User: A glycine in one of the target's helices, with no side chain to cover its backbone, lies in the middle of this binding site. The target is a nuclear transport factor 2 family protein from an unclassified Novosphingobium, paired with an 84-residue minibinder.

Target: MTSGAAAQNKAIVARFFETFSSGNVPALLDAMADGGSWWVSGRLEGMSGRYDKASFGPLVEGAKAIYKSGSLMITPVSMIAEGDRVAVEATGFAELADGRSYTPQYHFLVTVRDGKVFEVREYMDTQHAKDIFFGS

Starting binder: SLRILRERVKEASKYAKNNQKVRTLLEALEKAPPKNFRIYHYAFKVQKEMVTEEYKENPSEELRKLIEALKELIEELKKIVKAQ

Folding the sequences together gives this model.
């Protein structure tokens, strides 16, 4: 494994989360590989589970409509790359229309293939998501 | 039912031509699997409140009809989500 490939994969993933944070769902889906998927951890009915591109787009469009700014800001804190995978520690921020803040703490395991994101495994802040989206 | 939900989306779409956020959300709902309808129920409640605030500042018949269509859509989503 070369430092060039690891650095390239980290850059791809950083740009992917910048696109996610912009709220531009079409651009986000374009950055995902054909056949790509997004998995959300936990047991939150209506959120947790695996989504292909066709079902992930609608999920993100629905969720972002709850945020005052129209997006959830995801800020990578650190990344470790090995092979075609990038492990990401991140924080999130969104303000809700009712004045509450959603500030999840994240881990993502991202698989990169052919310059695109092939798989995201999102380890979601399930307690905070439950409080914000489902009531406690 | 999904049939009634589609009719509610169609009705809301008639009055959303000048509200890009609502149009985008309606289009996304048409493609969404039922397991995601809980998120949409909440999202449309948020959007209805925003449209209501817009109506207070600049009343129009289009906005009034949009608010009413969104109420019906929200109620149908609520029924579907509770049946799950």
């Amino acid at each position: 494994m070369t430092s060039g490939a690891a650095a390239q994969n980290k850059a791809i993933v950083a740009r992917f989360f910048e696109t996610f944070s912009s709220g531009n769902v079409p651009a986000l889906l374009d950055a995902m590989a054909d056949g790509g998927s997004w998995w959300v951890s936990g047991r939150l009915e209506g959120m947790s589970g695996r989504y292909d591109k066709a079902s992930f787009g609608p999920l993100v469009e629905g969720a972002k409509a709850i945020y005052k700014s129209g997006s959830l800001m995801i800020t990578p804190v650190s990344m470790i790359a090995e092979g075609d995978r990038v492990a990401v520690e991140a924080t999130g921020f969104a303000e809700l229309a009712d004045g509450r803040s959603y500030t999840p703490q994240y881990h993502f395991l991202v698989t990169v293939r052919d310059g695109k994101v092939f798989e995201v495994r999102e380890y979601m802040d399930t307690q905070h998501a439950k409080d914000i989206f489902f009531g406690s | 039912s999904l049939r009634i939900l589609r009719e509610r989306v169609k009705e809301a779409s008639k009055y959303a031509k000048n509200n890009q956020k609502v149009r985008t959300l309606l289009e996304a709902l048409e493609k969404a699997p039922p397991k995601n309808f809980r998120i949409y129920h909440y999202a449309f409640k948020v959007q209805k409140e925003m449209v209501t605030e817009e109506y207070k500042e600049n009343p129009s018949e289009e906005l009034r009809k949009l608010i009413e269509a969104l109420k019906e859509l929200i109620e149908e989503l609520k029924k579907i989500v509770k049946a799950q």

How do they meet?

Reply: Mainly through the binder's third helix, with help from its second. All structures and outcomes here are computed predictions rather than measurements. Each design is compared with the template, the best design so far.

User: Binder Ile39, in the third helix, rests against that glycine, target Gly62, along with Met47 and Ala63. What does I39S do?

Reply: It ranks far lower, with no reliable bound arrangement predicted. Serine is probably too small and polar to cover this nonpolar patch.

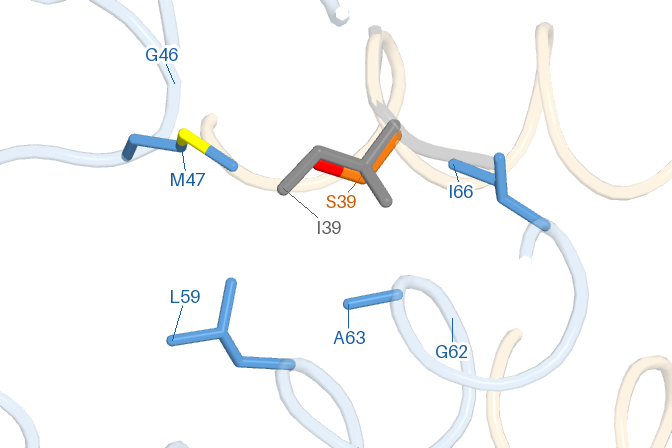
I39S overlaid on the template's pose, with the old side chain gray, the new one orange and target residues, including Met47, Gly62 and Ala63, blue. Each close-up shows one of several predicted models, with close polar atoms joined by dashes; the text follows the consensus of the predictions, so the two can differ.

User: Along the same helix, Gln47 hydrogen-bonds to the backbone of target Ala65. What about Q47F?

Reply: The design ranks lower. Phenylalanine lies against Ala65 but cannot form that bond, and the packing apparently does not make up for it.

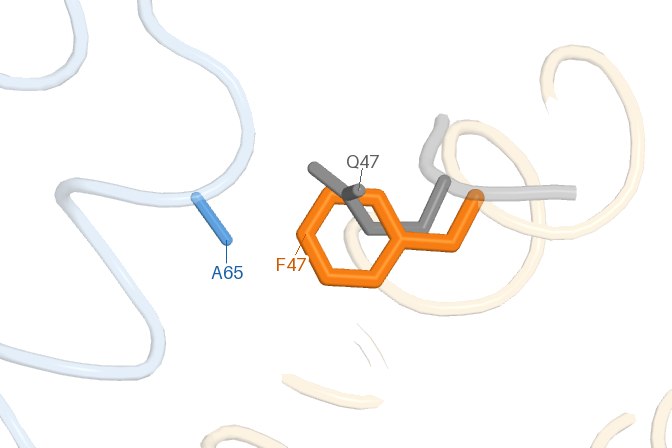
Q47F beside target Ala65.

User: Binder Leu25 touches target Ala65, Arg38 touches target Phe134, and Ile39 covers the glycine patch. How do L25Q, R38S and I39T fare together?

Reply: They rank far lower, and the binder cannot be placed with confidence. Lost nonpolar packing is a plausible cause, though no single mutation can be blamed.

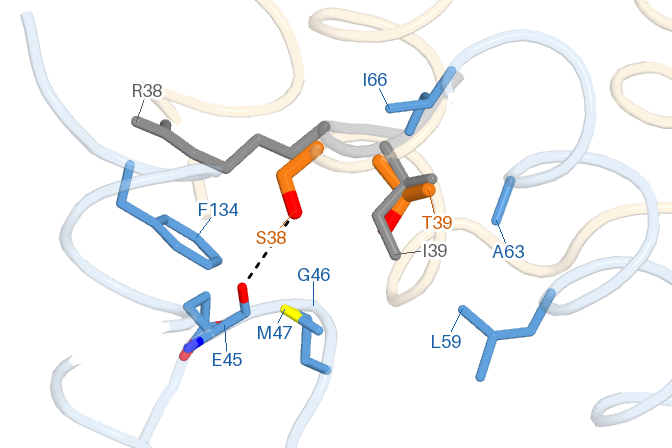
I39T and R38S near target Met47, Ala63 and Phe134.

User: Lys31, in the binder's second helix, only grazes target Pro58. What happens with K31E?

Reply: This design ranks higher and becomes the template. Glu31 merely brushes target Ala54 and Pro58, so the contacts do not explain the gain.

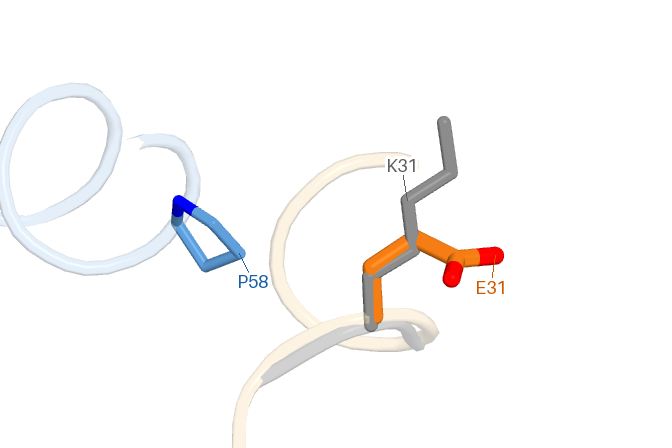
K31E beside target Pro58.

User: Binder Tyr40 lies over target Pro58 and Gly62 and hydrogen-bonds to the proline's backbone. How does Y40K compare?

Reply: It ranks far below the template, with no dependable pose. A flexible lysine probably cannot replace a flat ring lying against the exposed helix backbone.

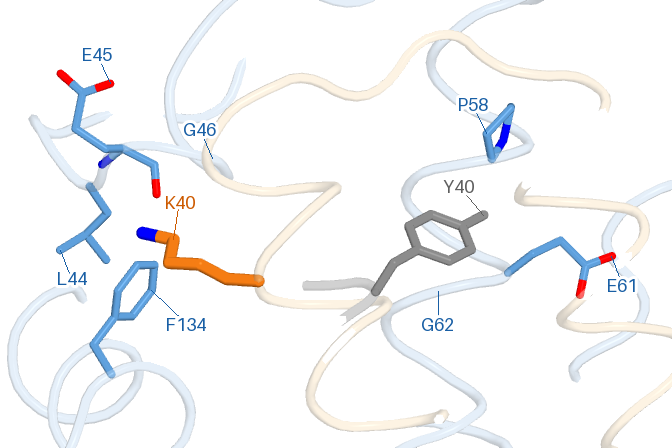
Y40K overlaid on the template's pose, near target Pro58, Glu61 and Gly62.

User: And Y40V, which puts a nonpolar side chain in place of that same ring?

Reply: Valine also ranks far lower, and the complex is again uncertain. Nonpolar character alone seems insufficient, since valine lacks tyrosine's reach, broad face and hydroxyl.

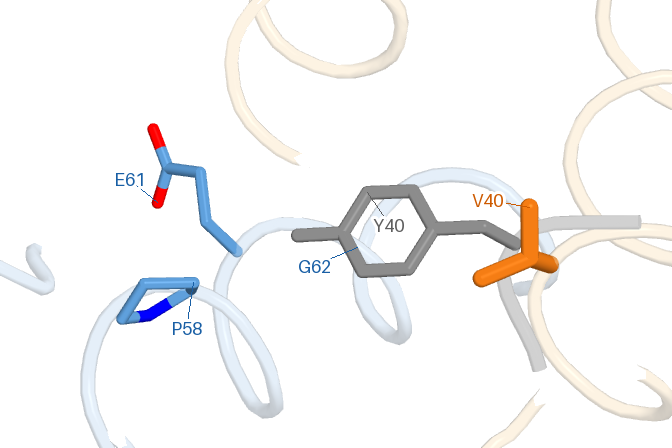
Y40V near target Pro58, Glu61 and Gly62.

User: Lys35, early in the binder's third helix, leans on target Tyr51. What follows from K35E?

Reply: The result ranks far lower. Glu35 scarcely reaches target Gly46, and neighbouring binder Asn36 loses its hydrogen bonds to target Gly46 and Tyr51. The shorter, oppositely charged side chain may unsettle this end of the interface.

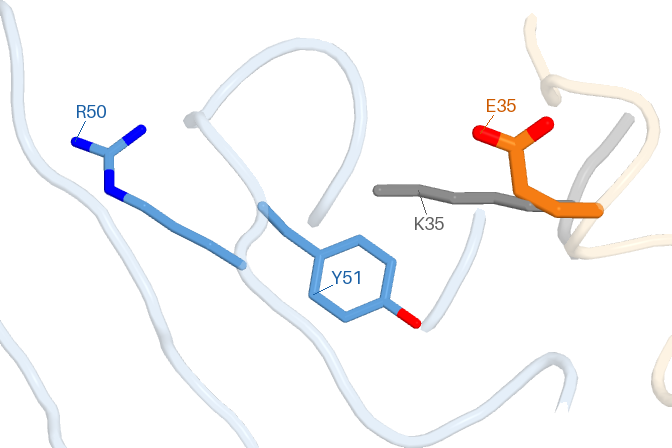
K35E near target Arg50 and Tyr51.

User: Binder Val46 sits against target Ile66. Where does V46I land?

Reply: It ranks far lower, and no convincing complex emerges. Isoleucine adds just one carbon, which suggests there is little spare room here.

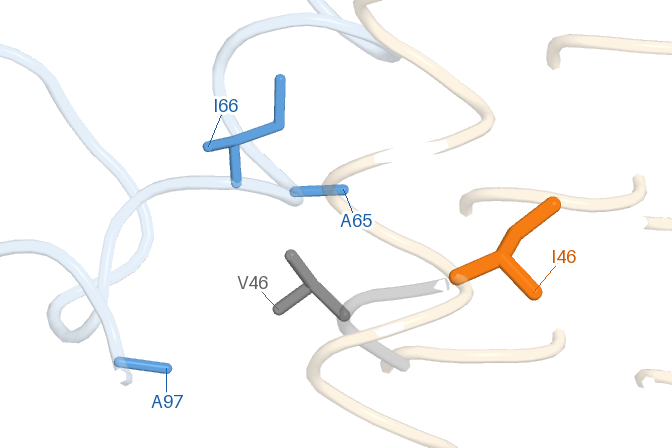
V46I overlaid on the template's pose, near target Ala65, Ile66 and Ala97.

User: Binder Asn36 hydrogen-bonds to target Tyr51 and the backbone of Gly46. What does N36M do?

Reply: Methionine ranks far lower, leaving the binder's placement unresolved. The position probably needs an amide's ability to donate and accept hydrogen bonds.

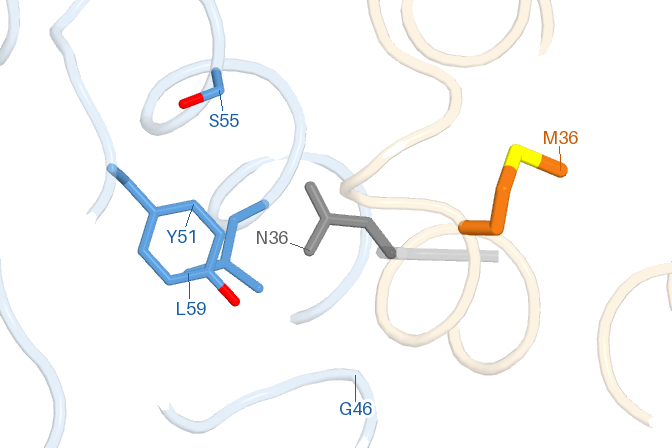
N36M overlaid on the template's pose, near target Gly46, Tyr51, Ser55 and Leu59.

User: Binder Tyr42 contacts target Ile66 and Phe133 and hydrogen-bonds to Arg100. How about Y42R?

Reply: It ranks far higher and joins Glu31 in the template. Arg42 keeps the Ile66 contact, forms a salt bridge with target Asp98 and hydrogen-bonds to the backbones of target Ile132 and Gly135, despite the nearby positive Arg100. A flexible polar side chain may suit this partly charged spot better than a rigid ring, whether or not those particular bonds matter.

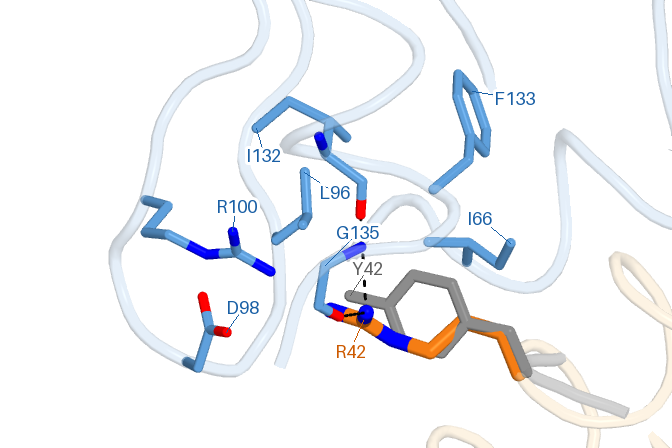
Y42R among target Ile66, Asp98, Arg100, Ile132 and Gly135.

User: Back at binder Asn36, with its bonds to target Gly46 and Tyr51, what does N36Q give?

Reply: It ranks about level, so the template stays. Gln36 bonds instead to the backbones of target Ser55 and Leu59 and touches Pro58 and Leu59. Meanwhile binder Lys35 leaves target Tyr51, and Arg42 loses its bond to target Gly135. The longer amide seems to trade one set of contacts for another.

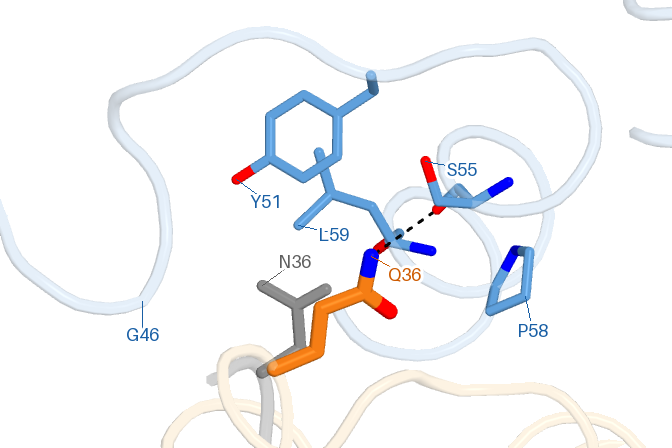
N36Q among target Gly46, Tyr51, Ser55, Pro58 and Leu59.

User: Binder Thr24 skims target Glu61, Pro33 in the binder's loop touches target Ser55, and Arg42 has its Ile66 contact, salt bridge and backbone bonds. What about T24N, P33Q and R42Q?

Reply: The ranking is essentially unchanged, and none is carried forward. Asn24 has no lasting target contact, Gln33 still touches Ser55, and Gln42 keeps only Ile66. This suggests arginine's polar contacts are dispensable, though the other mutations could mask a loss.

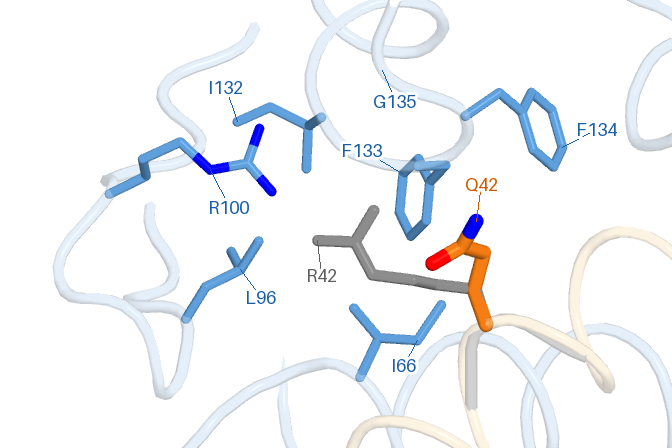
R42Q near target Ile66, Arg100 and Phe133.

User: In the binder, loop residue Ala32 brushes target Pro58, while Lys35 and Arg38 rest on target Tyr51 and Phe134 respectively. How do A32Y, K35W and R38I do?

Reply: Together they rank far lower. Neither new aromatic residue settles on the target, Ile38 touches target Glu45 and Phe134, and binder Ala43 loses contact with target Ile66. The added bulk may fit poorly, but the individual effects cannot be separated.

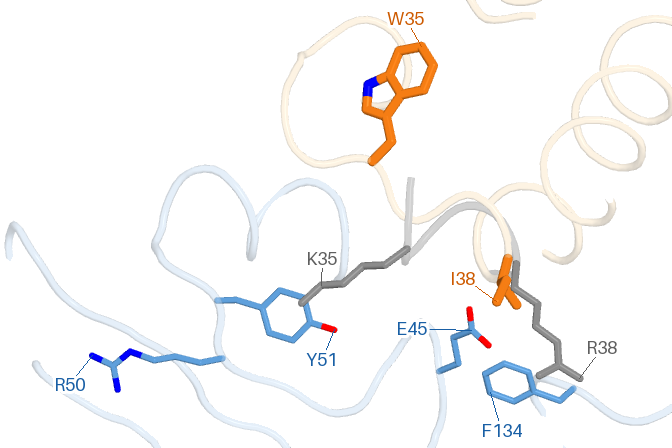
R38I and K35W near target Glu45, Arg50, Tyr51 and Phe134.

User: What about V46L, where the binder's valine meets target Ile66?

Reply: Leucine ranks far lower and yields no trustworthy pose. Two larger side chains with different branching fare alike, so size is the likely limit.

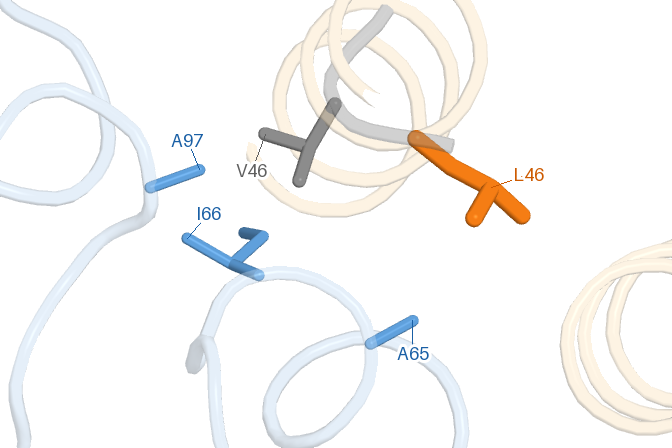
V46L overlaid on the template's pose, near target Ala65, Ile66 and Ala97.

User: Lys21, in the binder's second helix, just reaches target Lys68. Binder Asn36 bonds to target Gly46 and Tyr51, and Arg42 spans target Ile66, Asp98 and nearby backbone. What do K21R, N36Q and R42K do?

Reply: This combination ranks higher, and all three enter the template. Arg21 hydrogen-bonds to the backbones of target Tyr67 and Lys68, Gln36 repeats its contacts with target Ser55, Pro58 and Leu59, and Lys42 lies on target Ile66, near Arg100, without the salt bridge. Binder Pro33, Lys35 and Ala43 lose their packing contacts. Since N36Q alone is neutral, Arg21's bonds are a plausible contributor, but no design isolates them.

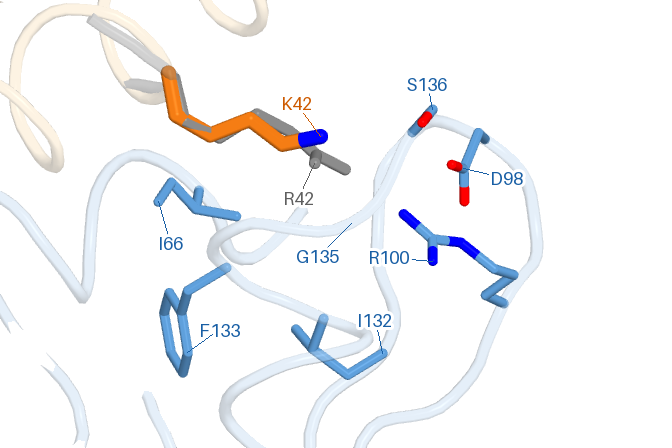
R42K near target Ile66, Asp98 and Arg100.

User: Binder Arg38 lies on target Phe134 and hydrogen-bonds to the backbone of Glu45. How does R38H fare?

Reply: Histidine ranks lower. It keeps the Phe134 contact but loses the bond, probably because it is shorter. Binder Lys35 and Gln36 pick up target Gly46, while Gln36 lets go of target Ser55 and Pro58, and Arg21 loses its bond to target Tyr67.

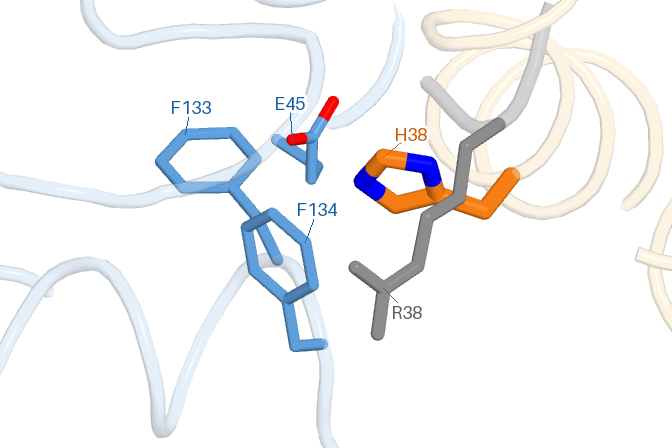
R38H near target Glu45, Phe133 and Phe134.

User: Which design is best overall?

Reply: The one carrying K21R, K31E, N36Q and Y42K relative to the start. It ranks far higher than the starting binder, and its predicted interface is confident.

Its sequence: SLRILRERVKEASKYAKNNQRVRTLLEALEEAPPKQFRIYHKAFKVQKEMVTEEYKENPSEELRKLIEALKELIEELKKIVKAQ

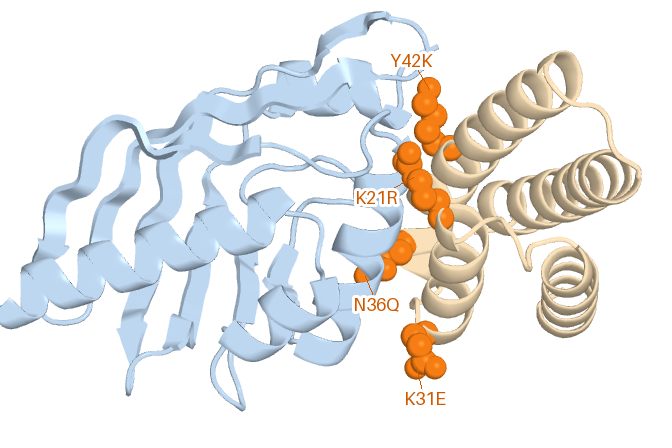
The whole final complex, with the target pale blue, the binder pale orange and side chains that differ from the start as orange spheres.

User: So what does this target want from a binder?

Reply: The predictions favor a closely fitted core on the binder's third helix: nonpolar Ile39 over target Met47 and Gly62, the ring and hydroxyl of Tyr40 at target Pro58 and Gly62, and small Val46 against target Ile66. Binder Leu25, Ala28 and Met50 add packing around it.

They also favor polar side chains that reach the target's backbone, namely amides at binder positions 36 and 47, arginine at 38 and possibly arginine at 21. Position 42 does better with a long, flexible polar residue than with tyrosine, and glutamate is preferred to lysine at 31 for reasons that remain unclear.

The changes they argue against are a small polar residue at 39, losing the ring at 40, extra bulk at 46, glutamate at 35, histidine at 38 and nonpolar replacements for the amides at 36 and 47.